# Substitutions in a minibinder against a bacterial MoaD/ThiS family protein

The surface covered by the binder combined hydrophobic and charged side chains on the strands of a bacterial MoaD/ThiS family protein with the loops beside them. All structures and binding outcomes described here were predicted by computation, and none was measured.

Target sequence: MGQGVRITVRARIVGHIDGRSVHASGEVELKAGITIREFFKRADASMGLKKEKPFKRAFKQGVRPMVLLNGDRIELPEEGTHALTDGDEVTVILALVGG

Starting binder sequence: SDESLKIVESLVESFESNPPKDEDSMIRRLKLLIEVVAKSSKAAVKVLEDFMNYEDIKERLKKSKEYKELFKEFEEVVKERLQ

Backbone model:
């Protein structure tokens, strides 16, 4: 009963990438049991950000995002296999390079 | 534009929506806030200061030595940024 269930993850991304400001939030529907790594691959499409793809680009070389899961900082890629659950919140902070 | 204010407002919203589960969570958040204050505008730092002073002060008196030392460090960094 549980593994086929859809979950909703609240997502937020804020900061700068490639000299452009990013500030977006929304909800991402995912299959229950999906990992945070896979969330980052799917969030851009779900949030209408396919042109800029800030979630996918957050892990490009040199960007170094701060990522919070339910308010607590996590380390990626090390914690990328963590399974998300319904109502989880992911906040991504794209720190300014050179600041 | 005050991007650090937008970042800090997002952090506060995340913390308010997700109460810390335990002291380790509080310590991790405090370490993050020390980093953020160092890179933030005075307006953003003031938002963080107000948020942290509003949090449960009684529970701070019961925290570990590590938490108390980090909170003192946070207060010092805030003071320096607001000068």
């Amino acid at each position: 009963m549980g593994q086929g269930v859809r979950i909703t993850v609240r997502a937020r991304i804020v900061g700068h990438i490639d000299g452009r400001s990013v500030h977006a939030s929304g909800e991402v529907e995912l299959k229950a049991g999906i990992t945070i790594r896979e969330f980052f691959k799917r969030a851009d499409a779900s949030m209408g950000l396919k042109k800029e793809k800030p979630f996918k680009r957050a892990f490009k070389q040199g960007v170094r995002p701060m990522v919070l899961l339910n308010g607590d900082r996590i380390e990626l890629p090390e914690e990328g296999t963590h399974a998300l659950t319904d109502g989880d919140e992911v906040t991504v902070i794209l720190a300014l390079v050179g600041g | 534009s005050d991007e650090s204010l937008k970042i800090v407002e997002s952090l506060v919203e995340s913390f308010e929506s997700n109460p810390p589960k335990d002291e380790d969570s509080m310590i991790r958040r405090l370490k993050l806030l020390i980093e953020v204050v160092a890179k933030s505008s005075k307006a953003a730092v003031k938002v963080l200061e107000d948020f942290m002073n509003y949090e449960d002060i009684k529970e701070r008196l019961k925290k570990s030595k590590e938490y108390k030392e980090l909170f003192k460090e946070f207060e010092e960094v805030v003071k320096e940024r607001l000068q």

The 83-residue binder engaged this surface mainly through two helices. The first lay across target H16, V14 and I93, while the second met target M66, L68 and the loop from N70 to R73. Each trial modified the running best, initially the starting design, and only improvements were carried forward.

## R to K at position 29

The predicted effect of R to K at position 29 on binding was detrimental. In the second helix, R29 had hydrogen-bonded to the backbone of target N70 and G71 and formed a salt bridge with target D72. Lysine kept only the packing against G71, suggesting that this loop suited arginine's branched set of hydrogen-bond donors.

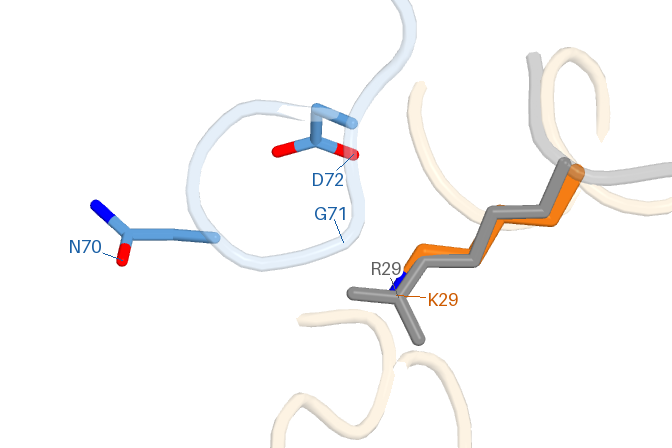
R to K at position 29, with the old side chain gray, the new one orange and target N70, G71 and D72 blue. Here and below, any dashes link polar atoms that lie close in one sampled model; the text goes by what most predictions agree on, which may be fewer bonds.

## L to I at position 11

When L to I at position 11 was evaluated, the variant was predicted to bind more tightly, and it became the running best. Leucine in the first helix had rested against target L68 and I93, whereas isoleucine kept only I93, and binder L32 lost its packing against target R73. These losses did not explain the improvement.

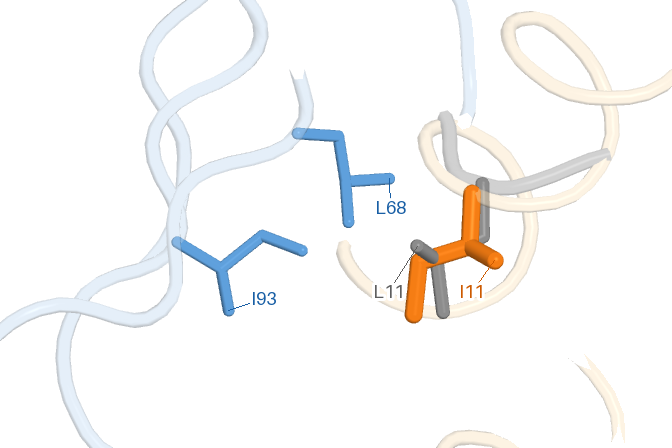
L to I at position 11, beside target L68 and I93.

## S to A at position 10

Modelling placed S to A at position 10 level with the running best. Serine in the first helix had grazed target R12, V14 and H23, and alanine made similarly marginal contact with R12, V14 and T91. Neither small side chain appeared to contribute much.

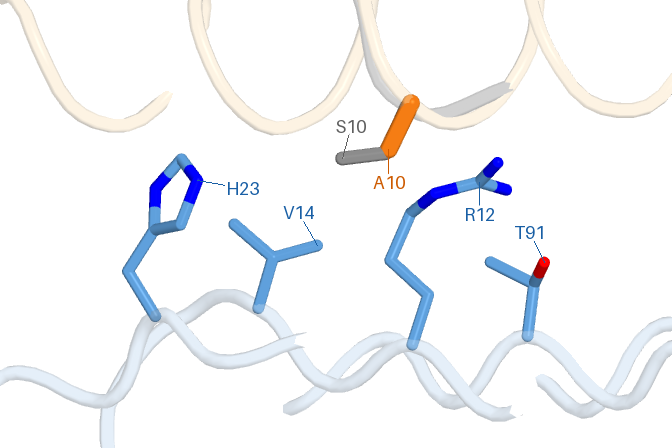
S to A at position 10, with target R12, V14, H23 and T91.

## E to A at position 3, L to F at 32 and E to K at 35

The variant combining E to A at position 3, L to F at 32 and E to K at 35 was predicted to bind far less strongly than the running best. Alanine lost the packing against target G15 and H16 and both hydrogen bonds to H16. Phenylalanine retained target M66 and L68 and added R73, while lysine replaced a salt bridge to R73 with a nearby like charge. Repulsion and lost hydrogen bonds were plausible causes, but no substitution was isolated.

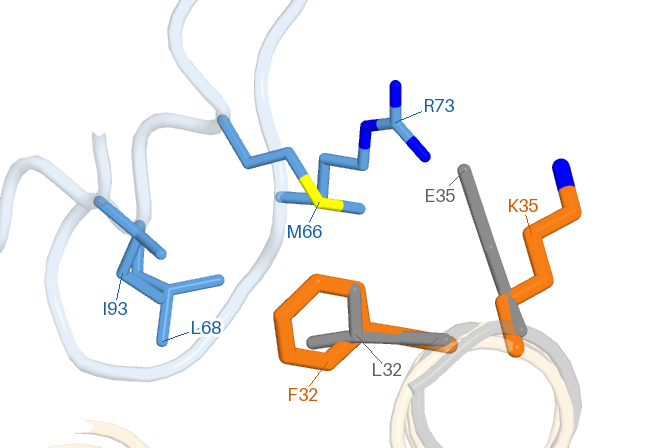
L to F at position 32 and E to K at 35, with target M66, L68, R73 and I93.

## S to N at position 17

Following S to N at position 17, the modelled complex was about equally stable. Serine, at the end of the first helix, had only brushed target R10 and E89. Asparagine hydrogen-bonded to E89 without evident benefit.

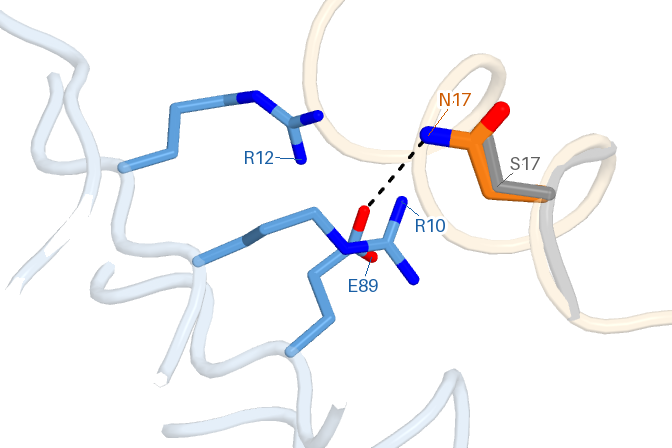
S to N at position 17, near target R10, R12 and E89.

## S to L at position 1, S to E at 10 and E to Y at 35

The computed effect of S to L at position 1, S to E at 10 and E to Y at 35 was unfavorable. Position 1 made no lasting target contact in either form. Glutamate at 10 gained a salt bridge to target R12, a hydrogen bond to H23 and packing against V14. Tyrosine exchanged the salt bridge with target R73 for contact with M66. That loss may have outweighed the gains, although the effects could not be separated.

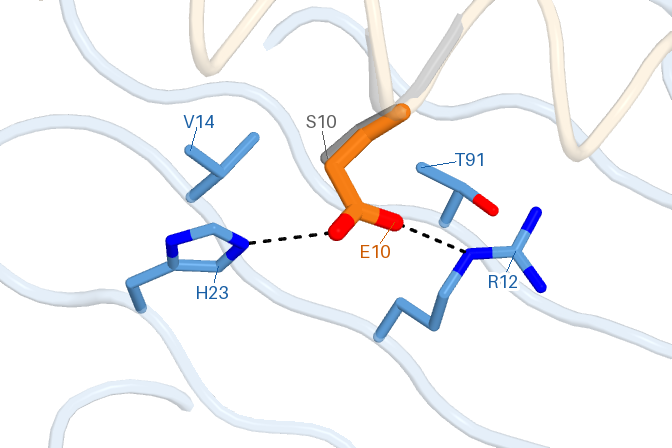
S to E at position 10, with target R12, V14, H23 and T91.

## E to A at position 13

Evaluation of E to A at position 13 gave a binder predicted to be about as tight as the running best. Alanine removed the first helix's salt bridge to target R12, while binder K39 gained contact with target V97 and binder L32 traded target L68 for R73. The bridge appeared dispensable.

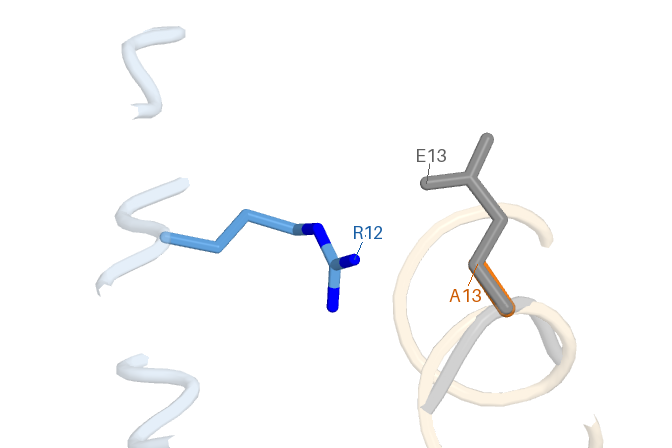
E to A at position 13, beside target R12.

## K to L at position 6, S to A at 10 and R to Q at 28

The prediction placed K to L at position 6, S to A at 10 and R to Q at 28 above the running best, and all three were carried forward. Leucine, like lysine, lay against target H23, and alanine made only light contacts. In the second helix, glutamine gave up the salt bridge to target D72 but stayed against it, adding packing and a backbone hydrogen bond with target R73. Binder L32 also shifted from target L68 to R73. Alanine alone had been neutral, which pointed toward position 6, position 28 or the combination.

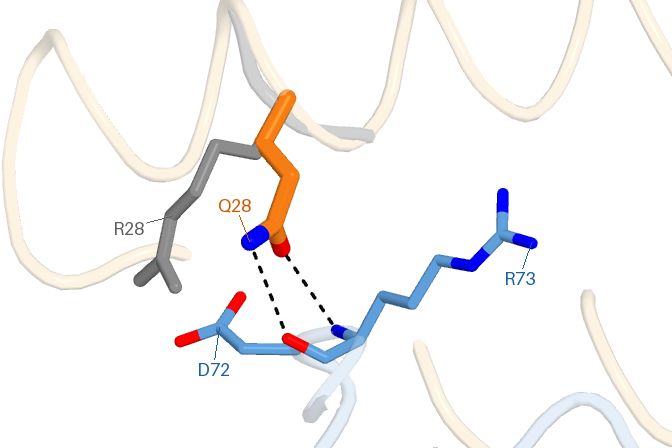
R to Q at position 28, beside target D72 and R73.

## D to T at position 22, I to N at 27 and K to V at 39

With D to T at position 22, I to N at 27 and K to V at 39, predicted binding seemed about as strong as in the running best. Positions 22 and 27 had no persistent target contact before or after. Valine preserved lysine's contact with target L96, which apparently needed no charge.

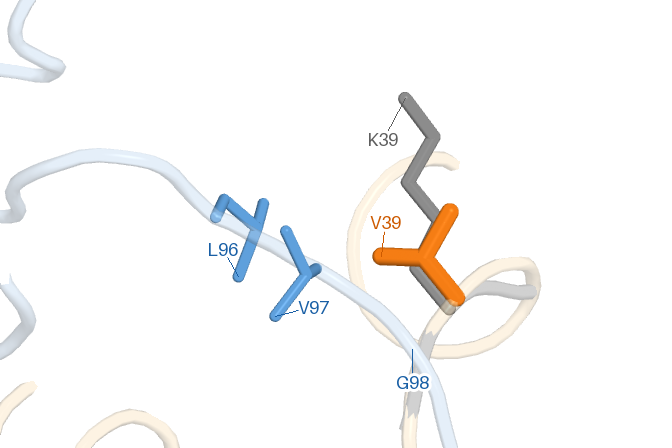
K to V at position 39, with target L96, V97 and G98.

## E to D at position 13

After E to D at position 13, the computed stability of the complex was essentially unchanged. The shorter acid kept the salt bridge to target R12 but sat near the like charge of target E89. Together with the alanine result, this suggested a tolerant position.

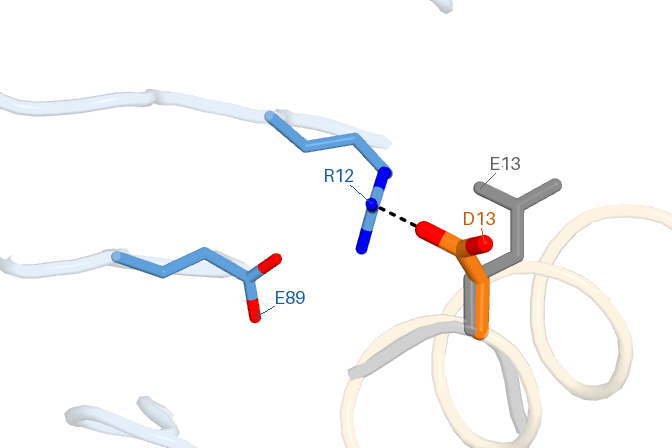
E to D at position 13, with target R12 and E89.

## E to I at position 3

The predicted effect of E to I at position 3 was neutral. At the start of the first helix, isoleucine lost both hydrogen bonds to target H16 but still lay against G15 and H16, and binder I7 gained contact with target G15. Nonpolar contact may have compensated for the bonds.

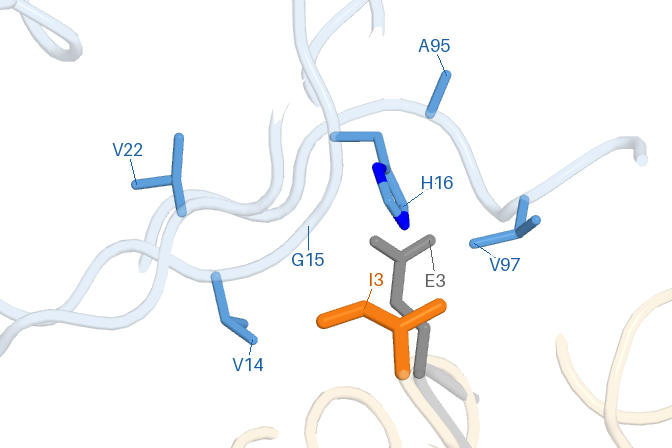
E to I at position 3, with target residues including V14, G15 and H16.

## S to H at position 64

When S to H at position 64 was assessed, the binder was computed to be about as tight as the running best. Neither residue at this loop position engaged the target consistently.

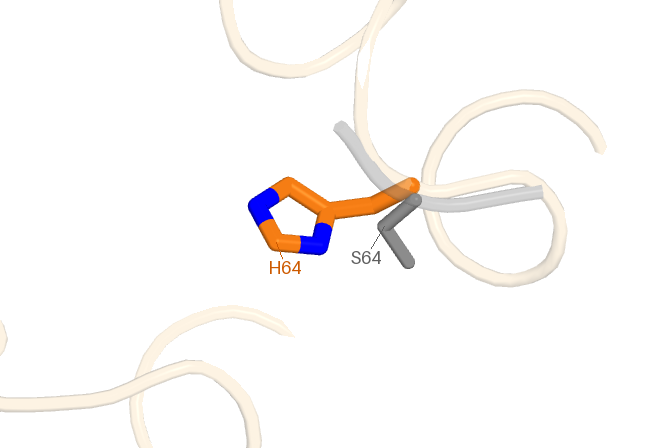
S to H at position 64, with no target residue close enough to draw.

## D to L at position 2, I to A at 7 and S to H at 64

Modelling put D to L at position 2, I to A at 7 and S to H at 64 level with the running best. Positions 2 and 64 remained outside the interface. Isoleucine had contacted target V14, I93 and L96, whereas alanine reached only I93. Binder E3 lost its packing against target G15 and H16 but hydrogen-bonded to target S21, and binder I11 reached target L68. These gains may have offset the losses.

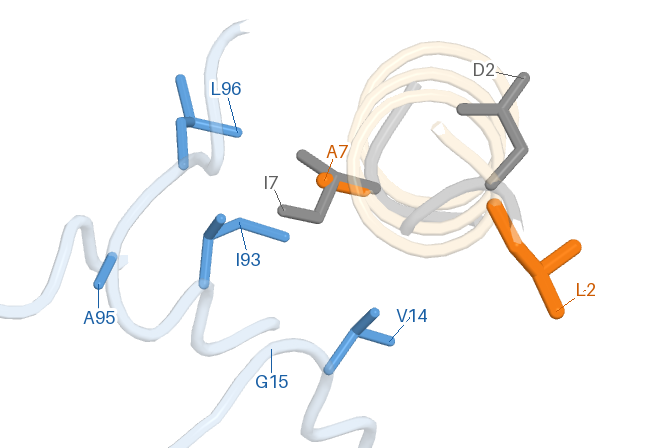
I to A at position 7 and D to L at 2, with target residues including V14, I93 and L96.

## N to S at position 18

The variant with N to S at position 18 appeared, by prediction, to bind about as strongly as the running best. This loop residue stayed against target N70, but both it and binder S14 lost hydrogen bonds to target E89, suggesting that those bonds added little.

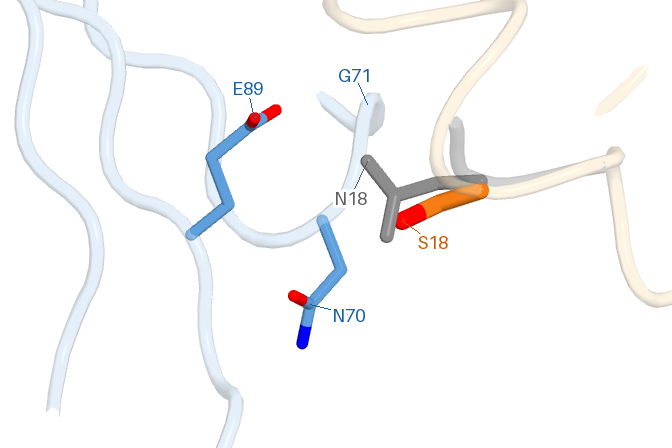
N to S at position 18, with target N70, G71 and E89.

## K to P at position 65

Following K to P at position 65, the complex was predicted to be about equally stable. Proline can disrupt helices, but this site in the fifth helix tolerated it, and neither residue held a target contact.

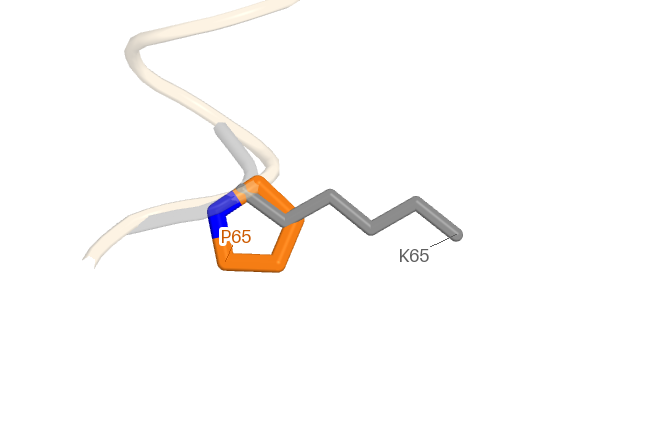
K to P at position 65, with no target residue near enough to show.

## K to N at position 21

The modelled effect of K to N at position 21 on binding was neutral. The loop lysine had only skimmed target D72, so little was presumably lost when asparagine made no lasting contact.

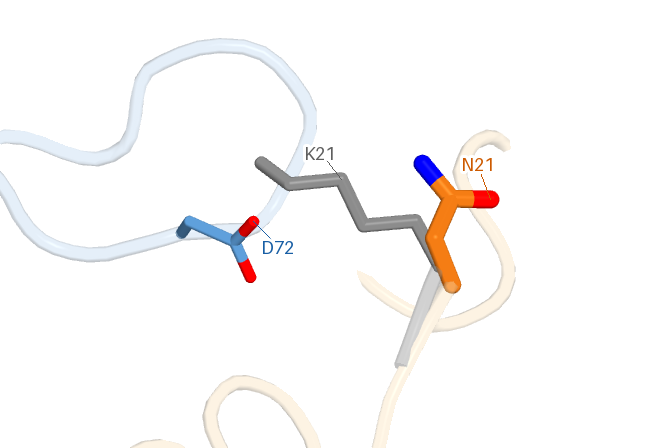
K to N at position 21, with target D72.

## F to H at position 15

Testing F to H at position 15 yielded a binder expected to be about as tight as the running best. Both rings, projecting from the first helix, lay against target G71. Histidine added a hydrogen bond to its backbone, perhaps offset by the cost of removing water from a more polar ring.

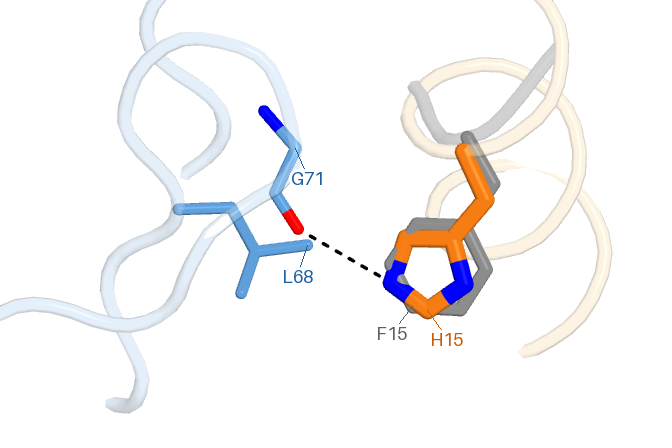
F to H at position 15, beside target L68 and G71.

## S to T at position 41

The prediction placed S to T at position 41 below the running best. Neither residue at this loop position contacted the target steadily. Binder A10 gained a backbone hydrogen bond to target R12, and binder E3 lost its bond to the backbone of target H16. Both changes also occurred in neutral trials, so the contacts left the decline unexplained.

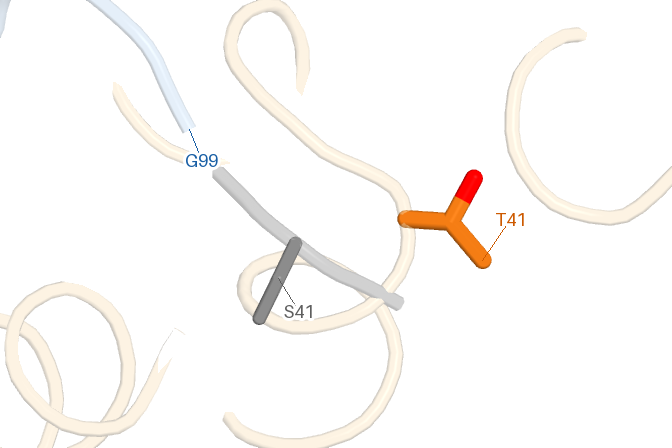
S to T at position 41, with target G99.

## The final design and the target's preferences

The best design overall carried K to L at position 6, S to A at 10, L to I at 11 and R to Q at 28. It was predicted to bind far better than the starting design, with a confidently modelled interface.

Final binder sequence: SDESLLIVEAIVESFESNPPKDEDSMIQRLKLLIEVVAKSSKAAVKVLEDFMNYEDIKERLKKSKEYKELFKEFEEVVKERLQ

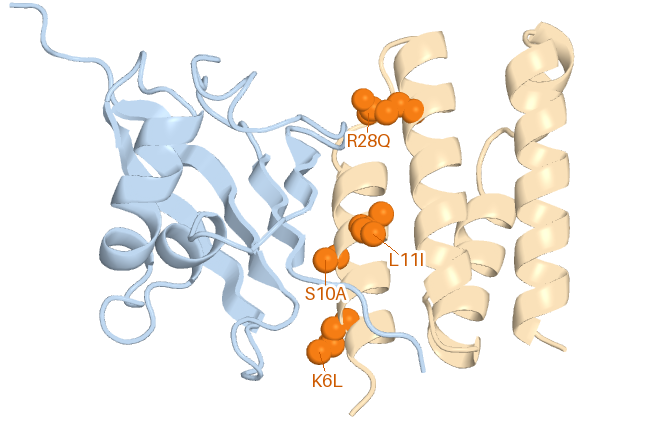
The final complex, with the target pale blue, the binder pale orange and the substituted side chains as orange spheres.

The predictions favored a nonpolar center, with binder I11 against target I93, flanked by binder I7 and by binder L32 against target M66. Isoleucine was preferred to leucine at 11, and L6, A10 and Q28 were favored as a set. At the target's N70 to R73 loop, binder position 29 did better with arginine than lysine, and either ring tested served at 15. An acid at binder position 35, facing target R73, appeared worth keeping, although it was replaced only alongside other substitutions.

Binder position 3 accepted glutamate or isoleucine against target G15 and H16, and polar bonds to target R12 and E89 brought no evident advantage. The predictions argued against lysine at 29, threonine at 41 and both combinations that removed E35, above all the one joining alanine at 3 and phenylalanine at 32 with a positive charge beside target R73.